Designing a minibinder against YlmH

The surface this binder covers is a stretch of strands and loops, bearing both nonpolar and charged side chains, on the clostridial RNA-binding protein YlmH. The binder is a 65-residue miniprotein with two helices. All structures and binding outcomes here are computed predictions, not measurements.

The target sequence, possibly a single domain, is: MTREEQMLLKHFNDLSERAYYQNRPCFTDFLDMNAQSLLLQFFKGPIAPVLYGGYDFAERKIAIFSETPVDSPVCWLEIGPTYPKYAEKLGHRDFLGSILGLGLERSCIGDLLIEESTARVLCLERVRDFIIQELTQVKHTNVQAKVIEIPERVARPKFETICGTVNSLRLDAVISLAFHLSRSQSCGLIESGQVYINSRLNTSNGATLKDGDMISVRHKGKFIFSDSKNKSKKNKCIVEIHKYV

The starting binder is: SARFERALRNDLRQSEQRVGPLETLLRAAREAGDDEDRIEALEVMLEQAREAAAAARRRVERYLQ

Modelled complex:
Amino acid sequence: MTREEQMLLKHFNDLSERAYYQNRPCFTDFLDMNAQSLLLQFFKGPIAPVLYGGYDFAERKIAIFSETPVDSPVCWLEIGPTYPKYAEKLGHRDFLGSILGLGLERSCIGDLLIEESTARVLCLERVRDFIIQELTQVKHTNVQAKVIEIPERVARPKFETICGTVNSLRLDAVISLAFHLSRSQSCGLIESGQVYINSRLNTSNGATLKDGDMISVRHKGKFIFSDSKNKSKKNKCIVEIHKYV
Amino acid sequence: SARFERALRNDLRQSEQRVGPLETLLRAAREAGDDEDRIEALEVMLEQAREAAAAARRRVERYLQ
């Protein structure tokens, strides 16, 4: 466990203790999947967290530490072109970049669900009004943001589940398992800059994966990695892969 | 509030949703005579999924008492 991870876990425990002793709810900002895995695996506080990201199958979630009912501080925004007729195509990177360009921390922003040139964005209540007021442009397109209610239907991802074994929790080995590639093919993809761990470029073949990591491979797909923490009878790591289909 | 209860029930639903696919895969793998390492991996992951779902269910039940 890294020093950063140890500090994060201490923060979770402190929030749980604060919620318990002050008898009031405490919340984290949005956690990526790695932080959620850390919380679920090592948490020791007096109040167990509830994870919530604004909808079923959210990847980014806050942790709620409360023994009593409480309203979630997670809000939905819809951000779209002011004049859609000639709007350029806008993607996830464009929206996220413009939002963070306002000076906001990534931790204030949950999942972004993009359709055409419109984004439905999860955010913390404390930054909701600021985004509505200040976000006027994404890339070269004028946009406006508004609060929306929880969409009645959010596209649910479909997964192919792959269970198997690897000698170690290396990025190259796990990609080979997930996509039925030779180790050499997987190394080539990683070294050529086509692989992202939790949305961050990684070019190290031997990067150690953690439970809950999301791996994206350009032109092949993405998957969520699960480490069982168990070894097979042949002393191999037992793993589960949820590949988006 | 209704939002917090929904968050608890959502967590339970997600945990339970992992179990069925693993049961189906394990049954199919056994019927097909798949590799012993794959069958073992499926057995381990299924047991863990069942334990996680049971823990999530106990949390919901304790909260609603």

Each mutant carries swaps in the binder and is compared with the incumbent, the best design so far.

Is the Leu25Ile, Val44Ala mutant going to bind the target worse? Yes, far worse in the prediction. Leu25 in the first helix rests on the target's Thr161, and Val44 in the second on Asn230 and Ile238. The mutant has no reliable pose. Alanine may leave a gap, and isoleucine's branching may fit poorly, but the effects cannot be separated.

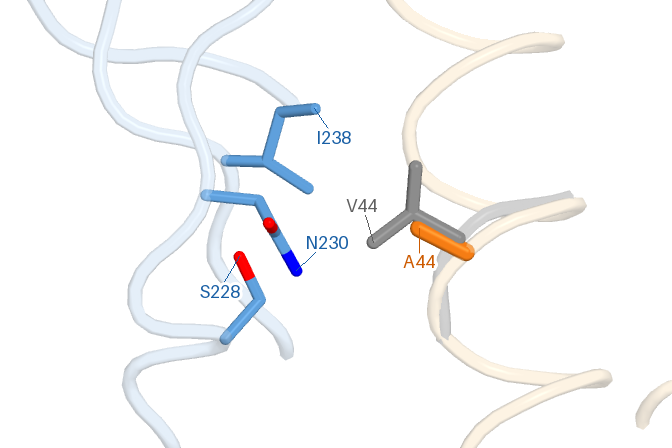
Val44Ala is laid onto the earlier pose near the target's Ser228, Asn230 and Ile238, with the old side chain gray, the new one orange and target residues blue. These views use one predicted model apiece and draw its polar contacts as dashes; only those that persist from model to model count as bonds in the text.

Does Ala7Met with Tyr63Phe hurt binding? No, predicted binding is essentially unchanged. In the first helix, Ala7 touches the target's Tyr52, and the longer methionine also reaches Ile64. Late in the second helix, Phe63 lies against the target's Pro69 as tyrosine does, suggesting that the hydroxyl is dispensable. The starting design stays.

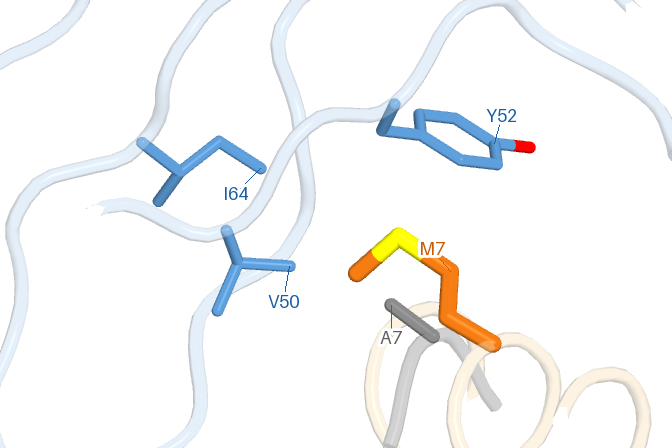
Ala7Met is shown with the target's Val50, Tyr52 and Ile64.

Is Phe4Arg with Tyr63Phe affinity-enhancing, affinity-reducing or affinity-neutral? It is predicted to be roughly neutral. Both original rings lie against the target's Pro69. In the mutant, the binder shifts and neither new side chain keeps a stable contact. The contacts do not explain why this costs so little, and the incumbent stands.

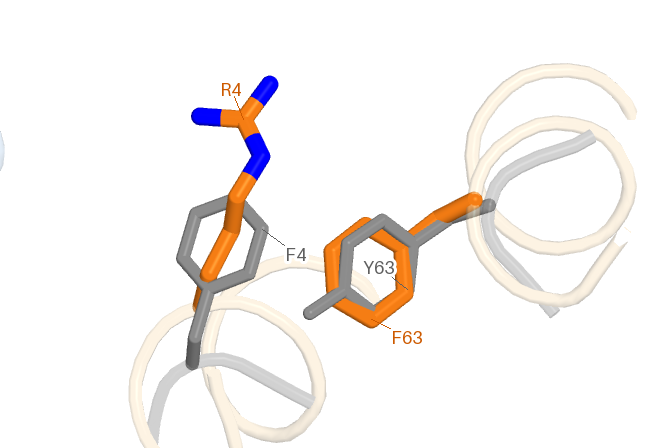
Phe4Arg and Tyr63Phe are shown with the old binder laid onto the new pose and no target residue near enough to draw.

Would Asp37Trp with Arg38Tyr strengthen the binder's grip? No, the modelled grip is far weaker. In the second helix, Asp37 forms a salt bridge with the target's Lys234, and Arg38 donates a hydrogen bond to the backbone of Cys163. No trustworthy complex emerges for the mutant. Bulky, uncharged rings are probably poor substitutes at this polar spot, though either swap could be responsible.

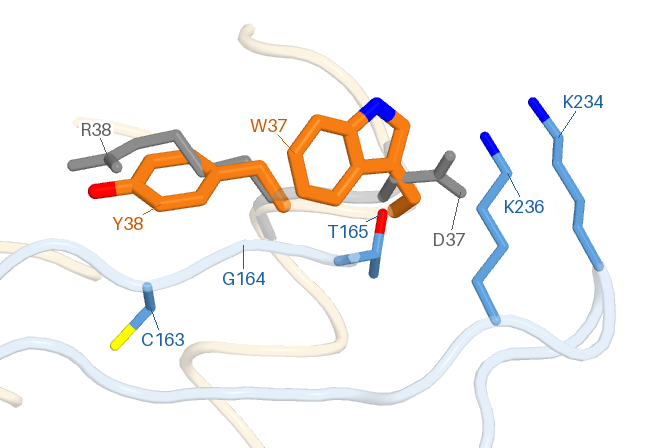
Asp37Trp and Arg38Tyr are laid onto the earlier pose beside the target's Cys163, Gly164, Thr165, Lys234 and Lys236.

Does the Ala7Trp, Leu8Trp mutant still hold onto the target as well as before? Yes, about as well, by prediction. Trp7 keeps alanine's contact with the target's Tyr52 and adds Val50, while neither leucine nor tryptophan at position 8 settles against the target. There seems to be room for bulk here but little reward, and neither swap is kept.

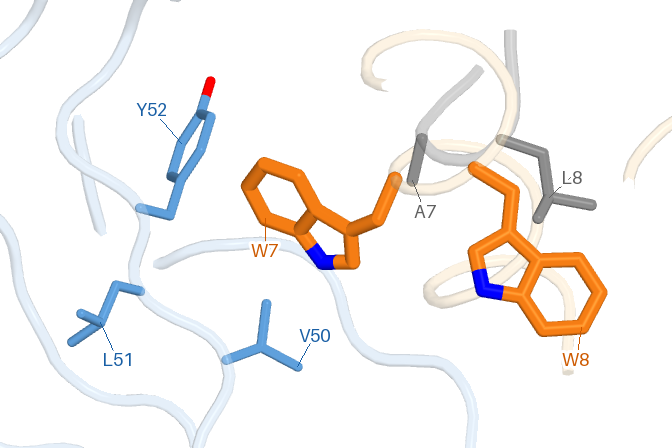
Ala7Trp and Leu8Trp appear by the target's Val50, Leu51 and Tyr52, with the old binder laid onto the new pose.

Is the Phe4Leu, Ala41Tyr mutant going to bind worse? Yes, it is expected to bind far worse. Phe4 touches the target's Pro69, while Ala41, in the second helix, sits against Cys163 and Gly164. The mutant cannot be placed with confidence. An alanine facing a glycine suggests a close approach to the target's backbone, where tyrosine may not fit.

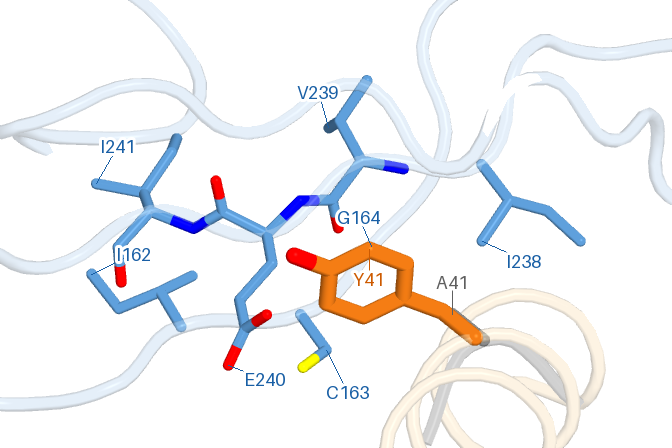
Ala41Tyr is laid onto the earlier pose near the target's Cys163, Gly164, Ile238 and Glu240.

Does Phe4Val with Leu42Met hurt binding? No, computed binding hardly moves. Val4 touches the target's Ile64 in place of Pro69, and Met42, in the second helix, takes over leucine's contact with Cys163. The binder's Asp37 loses its salt bridge to Lys234 without evident cost. Both positions seem to accept other nonpolar side chains, and the incumbent remains.

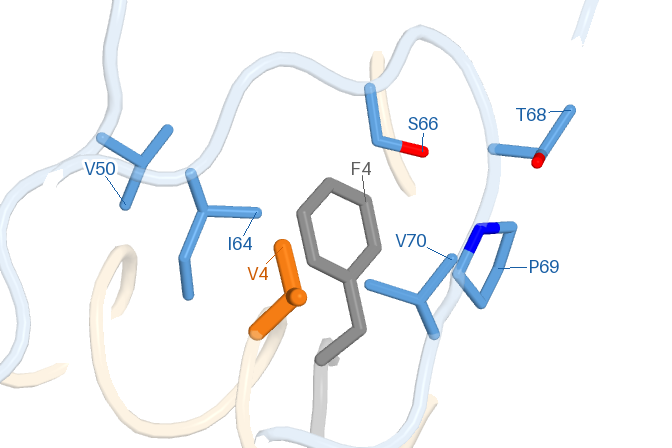
Phe4Val is shown among the target's Val50, Ile64, Pro69 and Val70.

Is Arg3Tyr with Glu40Arg affinity-enhancing, affinity-reducing or affinity-neutral? It is strongly affinity-reducing in the model. Arg3, early in the first helix, only grazes the target's Asp71 and Ser72. Glu40, in the second, lies against Ser232 and hydrogen-bonds to the backbone of Lys233. With no dependable pose for the mutant, the cause is uncertain, but a positive charge beside that lysine-rich loop could be repelled.

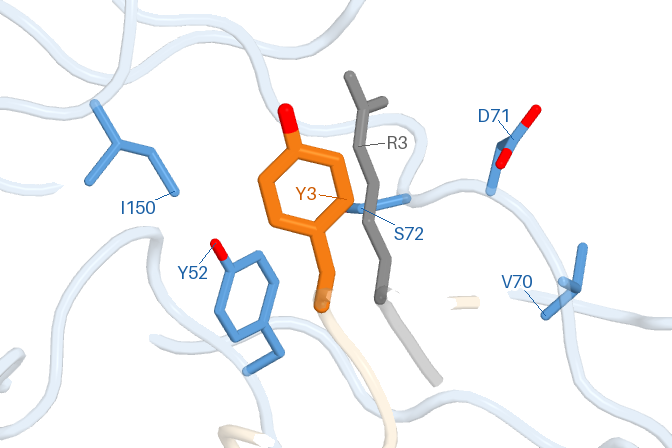
Arg3Tyr is shown near the target's Tyr52, Val70, Asp71, Ser72 and Ile150.

Would Ser1Met with Phe4Leu strengthen the grip? No, predicted binding stays roughly where it was. At the binder's tip, Met1 gives up serine's hydrogen bond and merely brushes the target's Asp71. Leu4 trades Pro69 for Val50 and Ile64 and makes a backbone hydrogen bond with Val70. Elsewhere, the first helix gains packing while Asp37 and Arg38 lose polar links. Nothing is kept, but leucine's acceptability here points to Ala41Tyr as the likelier cause of the earlier loss.

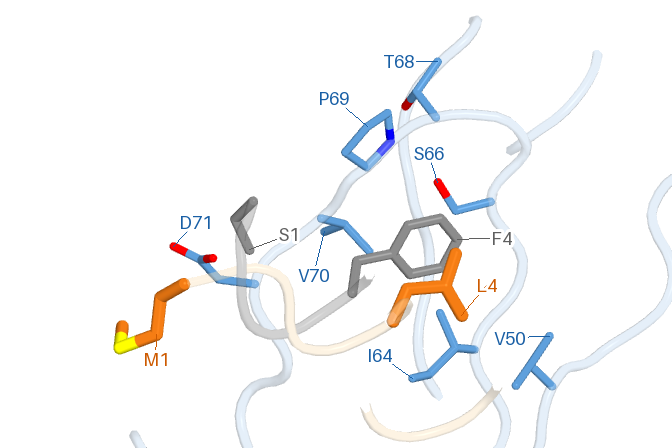
Phe4Leu and Ser1Met are shown with the target's Val50, Ile64, Pro69, Val70 and Asp71.

Does the Leu25Ile, Asp37Pro mutant still hold on as well as before? No, it is predicted to hold far less well. The swaps alter the residues touching the target's Thr161 and Lys234, and no convincing pose results. Proline removes a negative charge and could disturb the second helix. However, Leu25Ile has now appeared in both this and an earlier heavy loss, so it is also suspect.

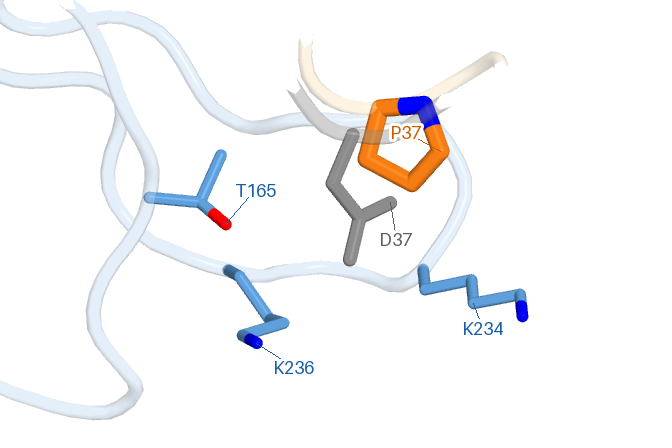
Asp37Pro is shown beside the target's Thr165, Lys234 and Lys236.

Is the Ala7Met, Met45Phe mutant going to bind worse? No, it is predicted to bind better. In the second helix, Met45 lies on the target's Cys163, Ser228, Ile238 and Glu240. Phenylalanine keeps these and adds Ser226 and Val239, plausibly because its flat ring covers more of the strands. Met7 touches Tyr52 as alanine does, and the binder's Asp37 leaves Lys234 and hydrogen-bonds to Thr165. Ala7Met made little difference in its earlier pairing, so Phe45 is the likelier contributor, though it is not tested alone. Both swaps enter the new incumbent.

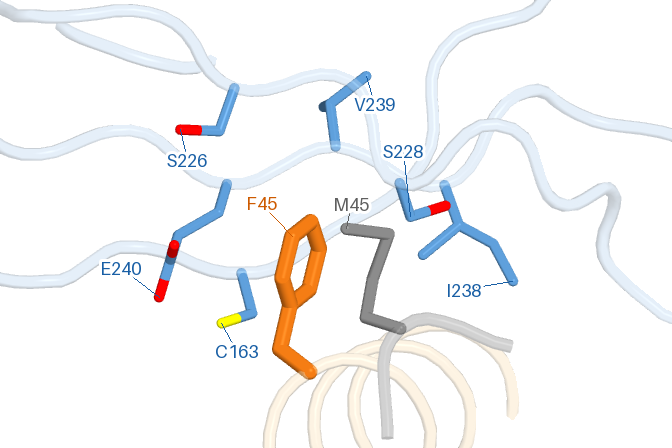
Met45Phe is shown against the target's Cys163, Ser226, Ser228, Ile238, Val239 and Glu240.

Does Phe4Tyr with Glu40Arg hurt binding? Yes, it hurts predicted binding. Tyr4 keeps the target's Pro69 but loses Val70. Arg40 gives up glutamate's contact with Ser232 and its hydrogen bond to the Lys233 backbone, and only skims Ile238. The binder's Asp37 also loses its links to Thr165 and Lys236. Since position 4 has tolerated varied side chains and Glu40Arg has lost before, the charge reversal is the more probable cause. The incumbent stays.

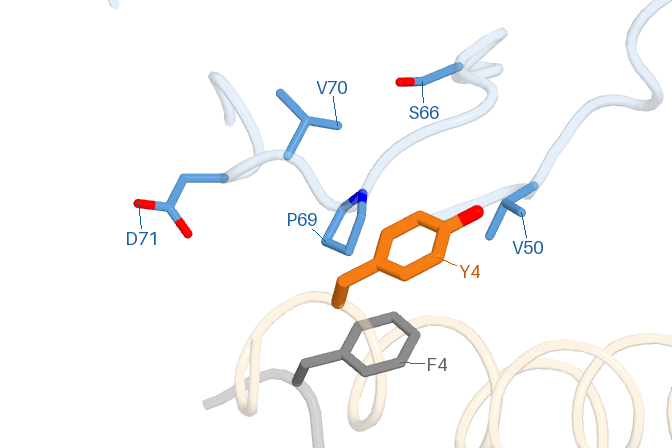
Phe4Tyr is shown with the target's Val50, Ser66, Pro69, Val70 and Asp71.

Is Leu42Val with Phe45Leu affinity-enhancing, affinity-reducing or affinity-neutral? The prediction is about neutral. Val42 still meets the target's Cys163. Leu45 keeps Cys163, Ile238 and Glu240 but no longer reaches Ser226, Ser228 or Val239. Position 45 therefore seems not to require a ring, and breadth of contact alone cannot explain the earlier gain. The incumbent keeps Leu42 and Phe45.

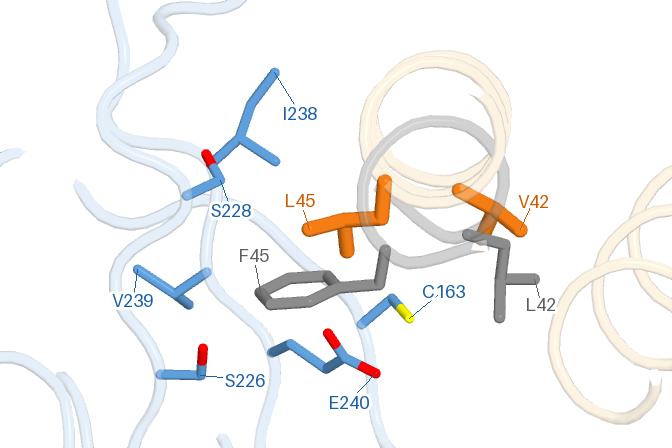
Phe45Leu and Leu42Val are shown with the target's Cys163, Ser226, Ser228, Ile238, Val239 and Glu240.

Would Gln14Glu with Gln48Arg strengthen the grip? Yes, it strengthens modelled binding. In the first helix, Gln14 rests on the target's Asp56. Glutamate keeps that contact, packs against Phe57, accepts a hydrogen bond from its backbone and forms a salt bridge with Lys61. In the second helix, Arg48 repeats glutamine's packing and backbone hydrogen bond at Ser228. Elsewhere, the binder's Arg18 trades its salt bridge with Glu240 for contact with His242. The new charge pair at position 14 is a plausible explanation, but the swaps arrive together, and both join the incumbent.

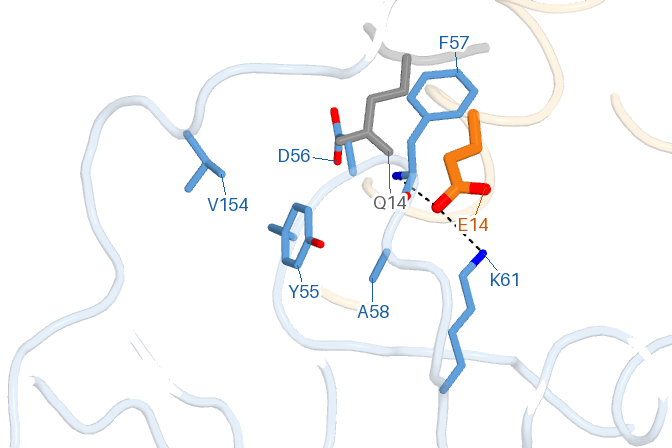
Gln14Glu is shown with the target's Tyr55, Asp56, Phe57, Ala58 and Lys61.

Does the Pro21Asn, Tyr63Phe mutant still hold on as well as before? Yes, the model has it holding about as well. Pro21, in the first helix, has no lasting target contact, whereas asparagine hydrogen-bonds to Thr161. Phe63 stays on the target's Pro69. The binder's Arg18 and Arg38 regain polar links, but Arg3, Arg6 and Met7 lose some packing, which may offset the gains. Neither swap is adopted.

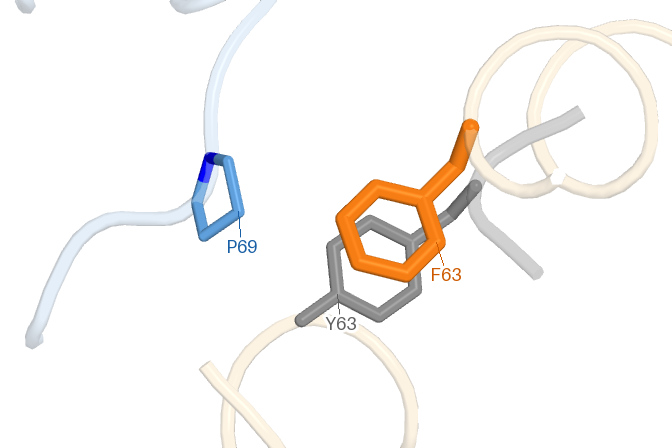
Tyr63Phe is shown beside the target's Pro69.

Is the Asn10Ser, Glu14Ser mutant going to bind worse? Yes, its predicted binding is worse. In the first helix, Ser10 keeps asparagine's contact with the target's Tyr52 and its hydrogen bond to Asp56, but no longer packs against Asp56. Ser14 loses glutamate's contacts with Asp56 and Phe57 and makes only a hydrogen bond to Lys61 in place of the salt bridge. Short, neutral serines probably engage this loop less fully, though their shares of the loss are unknown. The incumbent stands.

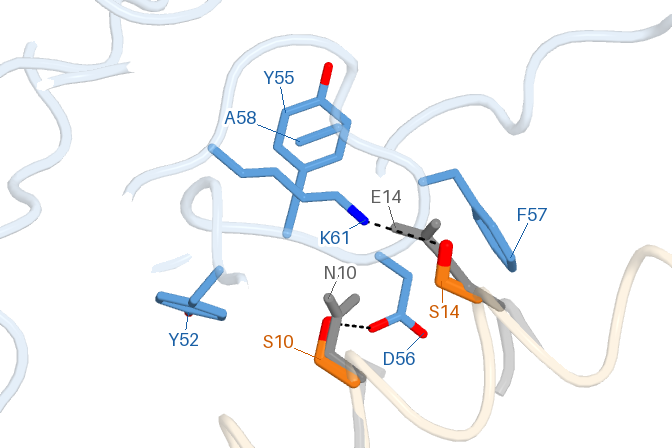
Glu14Ser and Asn10Ser are shown with the target's Tyr52, Asp56, Phe57 and Lys61.

The best design overall carries Ala7Met, Gln14Glu, Met45Phe and Gln48Arg. It has a confidently modelled interface and is predicted to bind far better than the start.

Its sequence is: SARFERMLRNDLRESEQRVGPLETLLRAAREAGDDEDRIEALEVFLERAREAAAAARRRVERYLQ

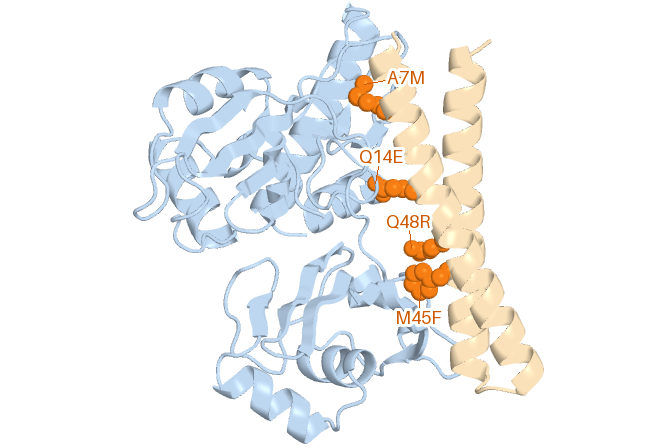
The whole final complex is shown with the target pale blue, the binder pale orange and the side chains that differ from the start as orange spheres.

On the binder's second helix, the predictions favor a sizeable nonpolar side chain at position 45, phenylalanine or leucine, over the target's Cys163 and Ile238. Around it they favor a small residue at 41, a nonpolar one at 42 and valine at 44. Acidic residues at 37 and 40 suit the target's lysine-rich loop, and arginine or glutamine at 48 can hydrogen-bond to its Ser228 backbone.

On the first helix, they favor glutamate at 14 facing the target's Phe57 and Lys61, asparagine at 10 beside Asp56, and leucine at 25 on Thr161. Binder positions 1, 4, 7, 8, 21 and 63 appear more forgiving. Because every swap comes paired with another, the cautions are inferences: avoid bulk at 41, arginine at 40, proline at 37, aromatic rings at 37 and 38 together, isoleucine at 25, alanine at 44, and shortening both 10 and 14 to serine.